Antibody substitutions at the surface of an archaeal CBS domain protein

An arginine that directly follows a tyrosine and two acidic residues marked this site on a CBS domain-containing protein from a Candidatus Bathyarchaeota archaeon. The binder was an antibody Fv. All structures and binding outcomes here were computed, and none was measured.

Target sequence: MEIRKIMVKKVKTVPMDTSVQKAVKIMNKNRINCLVVTYDERIAGIITERDLLERVLEKGKDPKETAVSEIMTRQVLVGKPTMELVEASKFMFEKKVKKLPIMEKNRLVGIVTLTDIARATCVDEETMKLIKQLSNMHTV

Starting Fv: VH: EVQLVESGGGLVQPGGSLRLSCAASGFTISNYVIHWVRQAPGKGLEWVASINLGFGKIYYADSVKGRFTISADTSKNTAYLQMNSLRAEDTAVYYCAREDPDLFPFPFAYWGQGTLVTVSS VL: DIQMTQSPSSLSASVGDRVTITCRASQSIYNYLAWYQQKPGKAPKLLIYSASTLQSGVPSRFSGSRSGTDFTLTISSLQPEDFATYYCQQLKSAYSITFGQGTKVEIK

Co-folded model of the target and the binder:
Amino acid sequence: MEIRKIMVKKVKTVPMDTSVQKAVKIMNKNRINCLVVTYDERIAGIITERDLLERVLEKGKDPKETAVSEIMTRQVLVGKPTMELVEASKFMFEKKVKKLPIMEKNRLVGIVTLTDIARATCVDEETMKLIKQLSNMHTV
Amino acid sequence: EVQLVESGGGLVQPGGSLRLSCAASGFTISNYVIHWVRQAPGKGLEWVASINLGFGKIYYADSVKGRFTISADTSKNTAYLQMNSLRAEDTAVYYCAREDPDLFPFPFAYWGQGTLVTVSS
Amino acid sequence: DIQMTQSPSSLSASVGDRVTITCRASQSIYNYLAWYQQKPGKAPKLLIYSASTLQSGVPSRFSGSRSGTDFTLTISSLQPEDFATYYCQQLKSAYSITFGQGTKVEIK
Repeated sequence: MEIRKIMVKKVKTVPMDTSVQKAVKIMNKNRINCLVVTYDERIAGIITERDLLERVLEKGKDPKETAVSEIMTRQVLVGKPTMELVEASKFMFEKKVKKLPIMEKNRLVGIVTLTDIARATCVDEETMKLIKQLSNMHTV
Repeated sequence: EVQLVESGGGLVQPGGSLRLSCAASGFTISNYVIHWVRQAPGKGLEWVASINLGFGKIYYADSVKGRFTISADTSKNTAYLQMNSLRAEDTAVYYCAREDPDLFPFPFAYWGQGTLVTVSS
Repeated sequence: DIQMTQSPSSLSASVGDRVTITCRASQSIYNYLAWYQQKPGKAPKLLIYSASTLQSGVPSRFSGSRSGTDFTLTISSLQPEDFATYYCQQLKSAYSITFGQGTKVEIK
């Protein structure tokens, strides 16, 4: 089964100088829990609701004066929609990434998490160990 | 091995034109961003222009807009800087540089040896 | 345009000295700053990116830091091969890239 079958296709990007306030408005308008951050249309990182809690709210930063690039998880690794689910899981575990943007011909076509892969498959014990390890990773 | 080799520098009169070449090897330029950076004798570095072939993006420093044109020929794996209406202040060593896409915010990790352009009467 | 002001413009130091070079941005550039070393007649060499991350193959005596719009390159114990000119570079956006004017480190 290819990643294309299970990836979240409702994905949005923002330039890296976008304010946190504008990013939150985009997330709310589109009812999404993460954004892909770009530098000149190239993938530069990812921001999540958790990043907003930990790196903006907890730190007392002003959302109007803080750019998404200051608080994003730096993540330039991408996958292809033709990757198999197990292949993608192994790649994400080995590279210690929780979310993987999916690119096709220089276009962002989706995003996938290890949780999404687990729900889509009859998960064996080895894959569940990988997911559990990644779920316990702390991004700083 | 990643290499960048500039050529086409030389002596030119004010108001003249010159085309610099940046021949790339060890990588395919259509997958990367190429920059031109110049350095006047005894002076610092000045970014001149960038080309991102994959996304069709081209940028120029204000000092060269309208006079310089950055381009590339992917069949020759070569980037170019066409310099028109040259002025004495354009006298410099011209470097081409490539980003490292695995590093953020895409620093200039690879540089050529440079080619000297002298604009003088 | 974002101006990058380096200080000092030159300095003299002895082998073994601790050397500090600063670069000030005219506005916030976050951590989008790189440091380069250039020896006479040579192209620049990348030392540090993201303000503080050391490039592969660069000796650990080099380090970088940020405080607001002030950026610092430190050489903890100067070596003979470290006599060069150092440039900071801001990379806040792809359409506006600026270098500092350089700091020449000379042998005392």

Binder residues carry H: or L: for the heavy or light chain, target residues have no prefix, and numbering is sequential along each chain. In the starting model that arginine, R42, formed a salt bridge with H:E99 and lay against H:F55 and H:F106. Nearby, Y39 hydrogen-bonded to the CDR-L3 backbone, D40 and E41 faced CDR-H2, and H:F104 rested among M16, A44, M72 and R74. Each design was built on the best so far, the parent sequence, and compared with it.

Consider H:K57Y in CDR-H2, which made predicted binding far worse. The lysine had lain along E41 and formed a salt bridge with it. The variant could not be placed reliably, so its contacts were unknown, but removing a positive charge beside an acidic loop was a plausible cause. The lysine stayed.

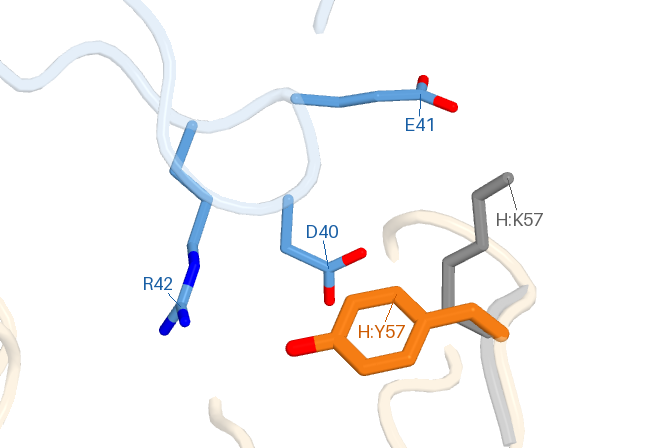
H:K57Y laid onto the earlier pose near D40, E41 and R42, with the old side chain gray, the new one orange and target residues blue. Throughout, dashed lines are the polar contacts of just the one model drawn; the text counts only contacts that most of the models share.

The binder was next modified through L:Y32A in CDR-L1, and its predicted affinity rose sharply. The tyrosine had touched M16 and hydrogen-bonded to S69, whereas alanine only grazed M16. Elsewhere, however, H:K57 gained a salt bridge to D40, the H:P101 backbone bonded to R74, and H:F104 reached S69. The bulky ring had probably kept the other loops from settling. This became the parent sequence.

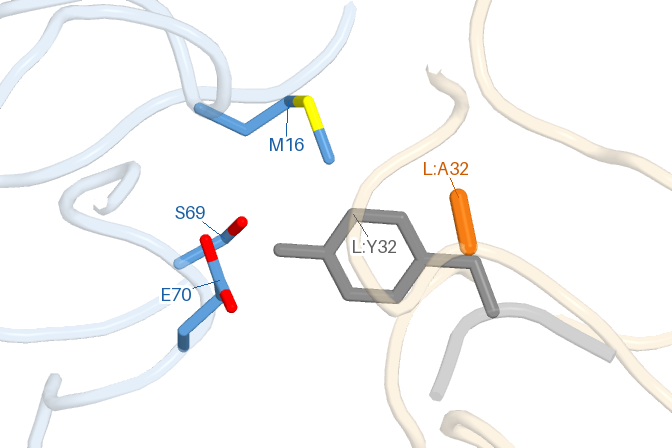
L:Y32A with M16, S69 and E70.

The predicted effect of H:N52W with L:N31L was much weaker binding. H:N52 in CDR-H2 had only brushed R42, while L:N31 in CDR-L1 had hydrogen-bonded to S69 and leaned on E70. No dependable pose emerged. Tryptophan may have crowded R42, and a leucine side chain cannot hydrogen-bond, but the two effects could not be separated. Both were dropped.

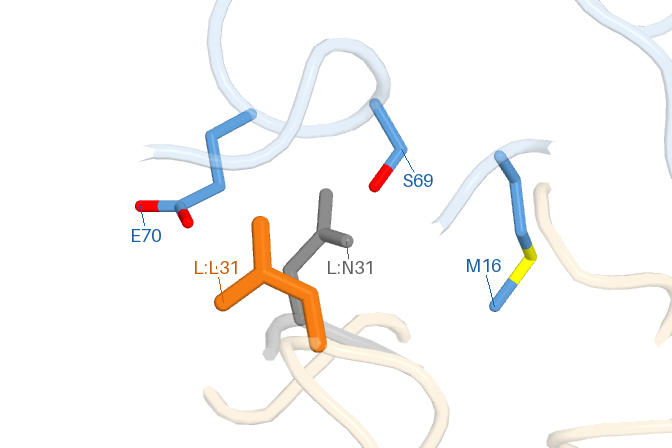
L:N31L with M16, S69 and E70.

The modelled interaction of the variant carrying H:F55Y and H:D102E gained strength over the parent sequence. In CDR-H2, tyrosine met R42 and N106 just as phenylalanine had. In CDR-H3, the longer glutamate skimmed V76 as well as R74. These small differences did not explain the gain or assign it to either substitution. Both were carried forward.

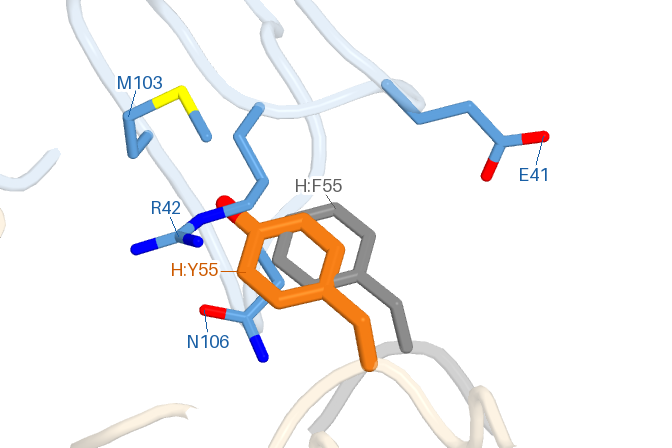
H:F55Y with E41, R42, M103 and N106.

Consider L:N31D, which worsened predicted binding. The residue exchanged its contact with E70 for a salt bridge to R74. Although H:Y55 gained a hydrogen bond to the N106 backbone, the backbone bonds from H:G54 to N106 and H:P101 to R74 disappeared, as did the contact of H:P105 with Y39. The new charge pair apparently did not repay those losses here, and the parent sequence stood.

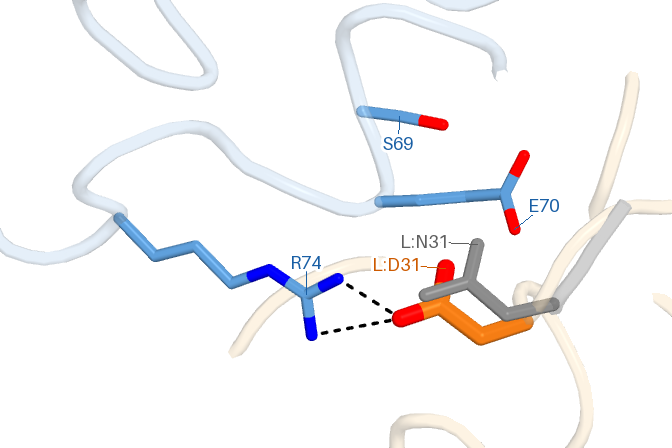
L:N31D with S69, E70 and R74.

When the binder was modified through L:N31D, L:A32L and L:A94Y together, its computed affinity held about steady. Aspartate again paired with R74, and leucine reached M16, where alanine had made no lasting contact. In CDR-L3, L:Y94 stayed against Y39 and D40 but lacked the alanine's backbone hydrogen bond to Y39. H:Y55 also engaged E41, while H:F104 left M16. Gains and losses may have cancelled, and the design was not kept.

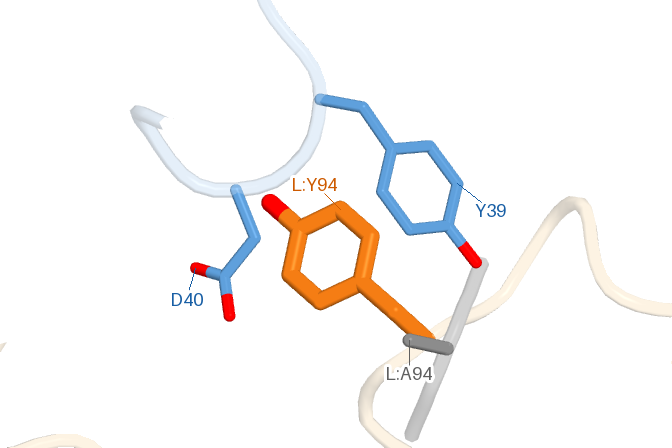
L:A94Y with Y39 and D40.

The expected effect of H:G54K in CDR-H2 was binding neither stronger nor weaker. Lysine preserved the backbone hydrogen bond to N106 and added side-chain contact with it. There seemed to be room for a long side chain but little reward for it alone, so glycine remained.

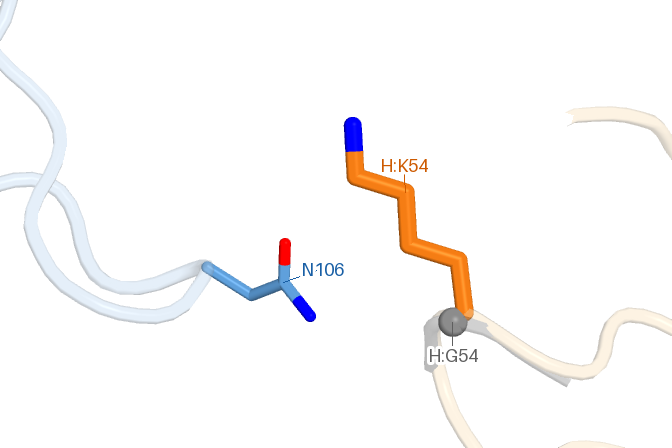
H:G54K with N106.

With H:G54K, L:N31D and L:A32L combined, the predicted interaction gained strength over the parent sequence. Lysine lay against N106, aspartate paired with R74, and leucine gave M16 a nonpolar partner. H:F104 left M16 and S69, and H:P101 lost its bond to R74, but H:Y55 reached E41, H:E102 reached L77 and H:F106 reached V76. Neither the lysine nor the aspartate had helped alone, which suggested a role for the leucine or for the combination; leucine was never tried by itself. All three entered the parent sequence.

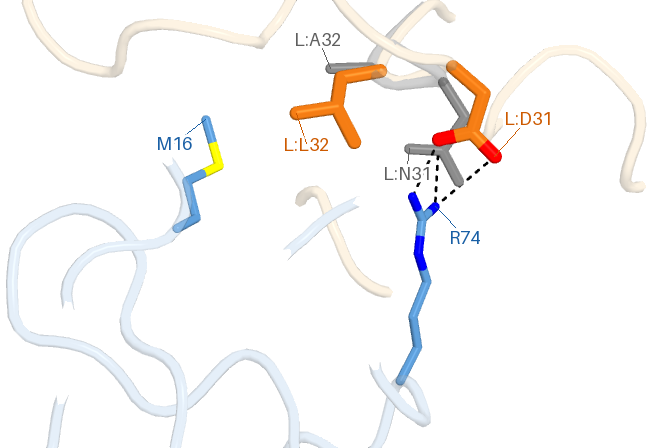
L:N31D and L:A32L with M16 and R74, the old binder laid onto the new pose.

Consider H:F106Y in CDR-H3, which weakened modelled binding. The ring still met Y39, R42 and V76, and the residue now also hydrogen-bonded to the I43 backbone. The contacts offered no obvious reason for the loss, though stripping water from a hydroxyl can cost more than its new bond returns. Phenylalanine was retained.

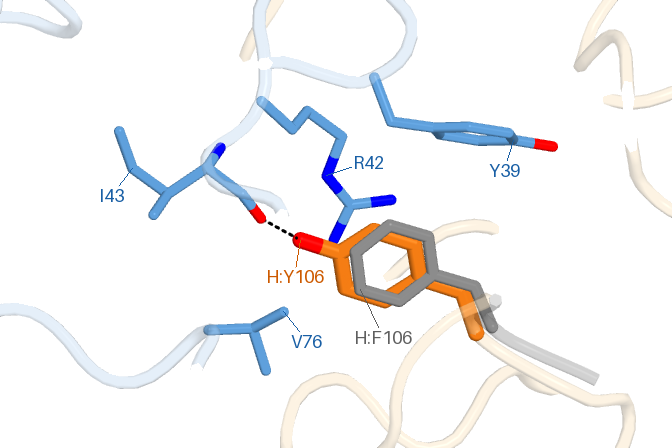
H:F106Y with Y39, R42, I43 and V76.

The binder was then altered through L:L32P, and its predicted affinity fell. Proline scarcely reached M16, against which leucine had rested. H:F104 shifted from Y39 to M16, L:Y30 left A67, and L:S50 lost its hydrogen bond to R74. Alanine had been tolerated here, so proline's constraint on the loop backbone may have mattered along with its shorter reach. Leucine stayed.

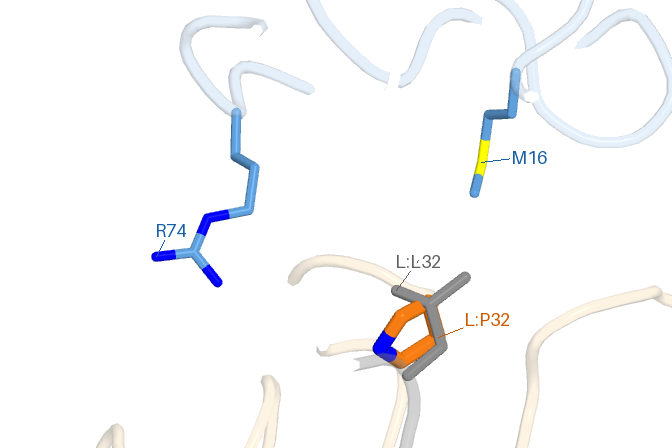
L:L32P with M16 and R74.

The computed effect of H:Y55F with L:L91G was weaker binding. Phenylalanine kept the ring's contacts with E41, R42 and N106, and glycine in CDR-L3 kept the backbone hydrogen bond to Y39, so the contacts left the result unexplained. The missing hydroxyl or a more flexible loop could have been responsible. Neither substitution was adopted.

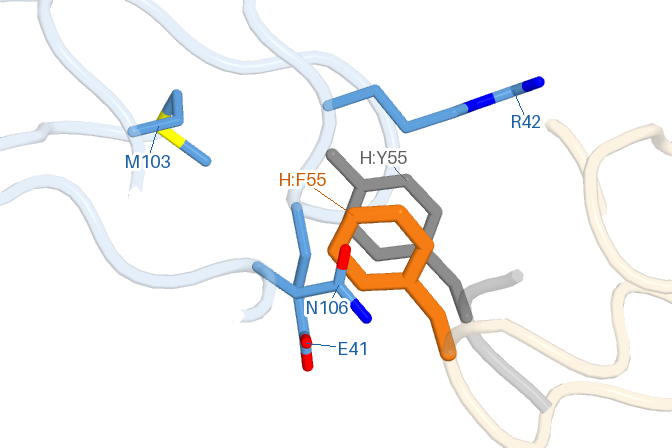
H:Y55F with E41, R42, M103 and N106.

The computed interaction of the H:F104R variant lost a great deal of strength against the parent sequence. This CDR-H3 phenylalanine had nestled among Y39, A44, M72, R74 and V76. Arginine kept M72 and R74 and bonded to the S69 backbone, but gave up the rest. A positive charge probably suited neither the largely nonpolar patch nor the neighbouring R74, and the design was discarded.

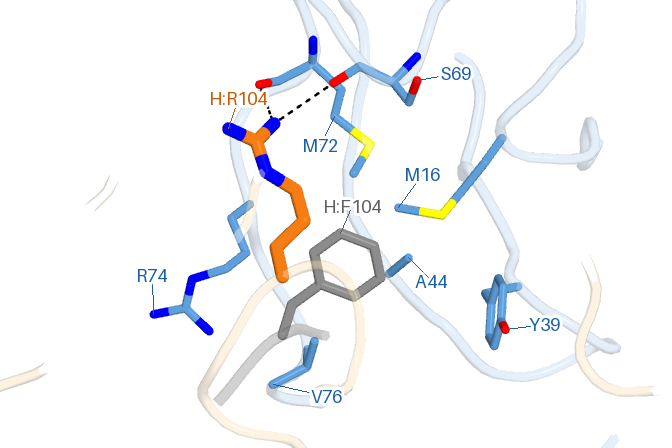
H:F104R with Y39, A44, S69, M72, R74 and V76.

When the binder was changed through H:N52E, its predicted affinity fell steeply. Like asparagine, glutamate only brushed R42, forming no salt bridge. Along the same loop, H:K54 lost its packing against N106, H:Y55 left E41, and H:K57 lost its pairing with D40. A longer, acidic side chain seemed to disturb the fit of CDR-H2 against the target's acidic loop, despite new backbone bonds from CDR-L3. Asparagine remained.

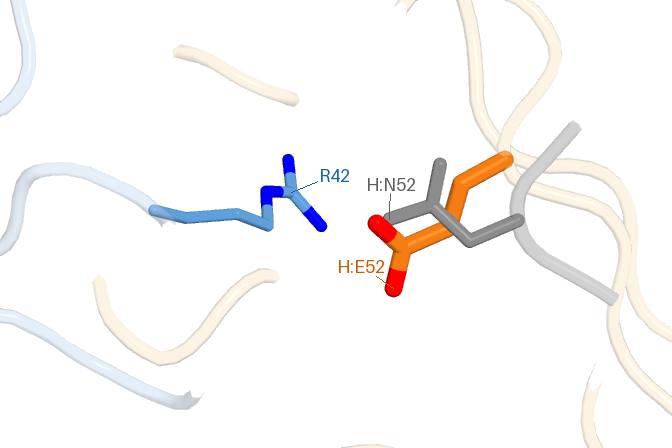
H:N52E with R42.

The expected effect of H:F106I was far weaker binding. Isoleucine held on to Y39 but lost R42 and V76, while H:E102 left L77 and H:F104 left Y39. Hydrophobicity alone appeared insufficient, probably because a short, branched side chain could not span the surface that a flat ring covered. The parent sequence stood.

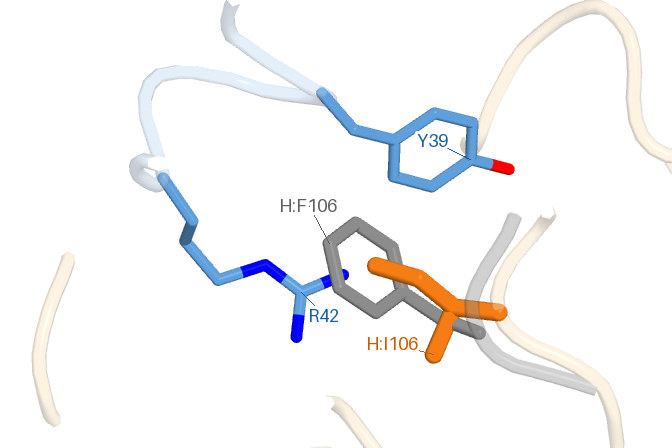
H:F106I with Y39 and R42, the old binder laid onto the new pose.

With H:E99W and L:D31Y, the modelled interaction lost much of its strength. Tryptophan in CDR-H3 lay against R42, and tyrosine in CDR-L1 hydrogen-bonded to R74 and the S69 backbone, but each had replaced a salt bridge. H:Y55 also left R42, and L:S50 released R74. Losing the acidic partners of these arginines was a plausible cause, although neither substitution could be blamed individually. Both were dropped.

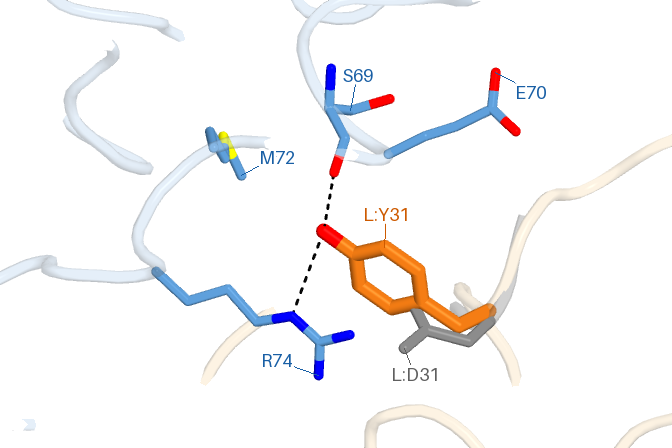
L:D31Y with S69, E70, M72 and R74.

The best design overall carried H:G54K, H:F55Y, H:D102E, L:N31D and L:Y32L, the last reached by way of alanine. It was predicted to bind far better than the starting Fv, with a confidently modelled interface in which H:E102 also formed a salt bridge with K95.

Final Fv: VH: EVQLVESGGGLVQPGGSLRLSCAASGFTISNYVIHWVRQAPGKGLEWVASINLKYGKIYYADSVKGRFTISADTSKNTAYLQMNSLRAEDTAVYYCAREDPELFPFPFAYWGQGTLVTVSS VL: DIQMTQSPSSLSASVGDRVTITCRASQSIYDLLAWYQQKPGKAPKLLIYSASTLQSGVPSRFSGSRSGTDFTLTISSLQPEDFATYYCQQLKSAYSITFGQGTKVEIK

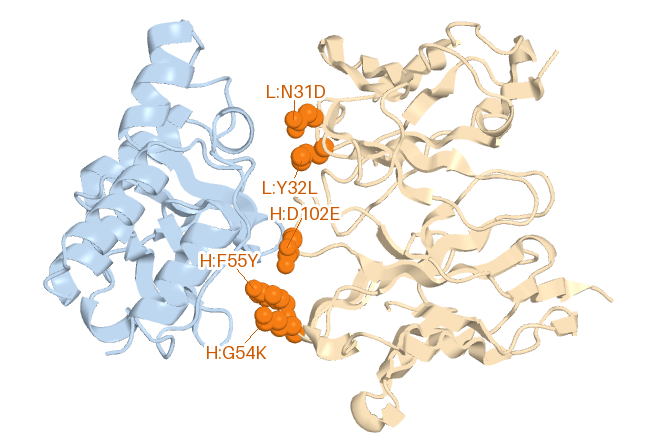
The whole final complex, with the target pale blue, the binder pale orange and side chains that differ from the start as orange spheres.

The predictions favored phenylalanines at H:104 and H:106, covering the surface formed by Y39, A44, M72, V76 and the two arginines. Around them they favored complementary charges, most clearly lysine at H:57 facing D40 and E41. Acids at H:99 for R42 and L:31 for R74 were supported only by combined substitutions, and L:N31D alone was unfavorable. The best model also had a medium-sized aliphatic side chain at L:32 against M16, lysine and tyrosine at H:54 and H:55 near N106, and CDR-L3 backbone hydrogen bonds to Y39. The predictions argued against tyrosine or proline at L:32, tyrosine at H:57, glutamate and perhaps any bulk at H:52, arginine at H:104, and either adding a hydroxyl or removing the ring at H:106.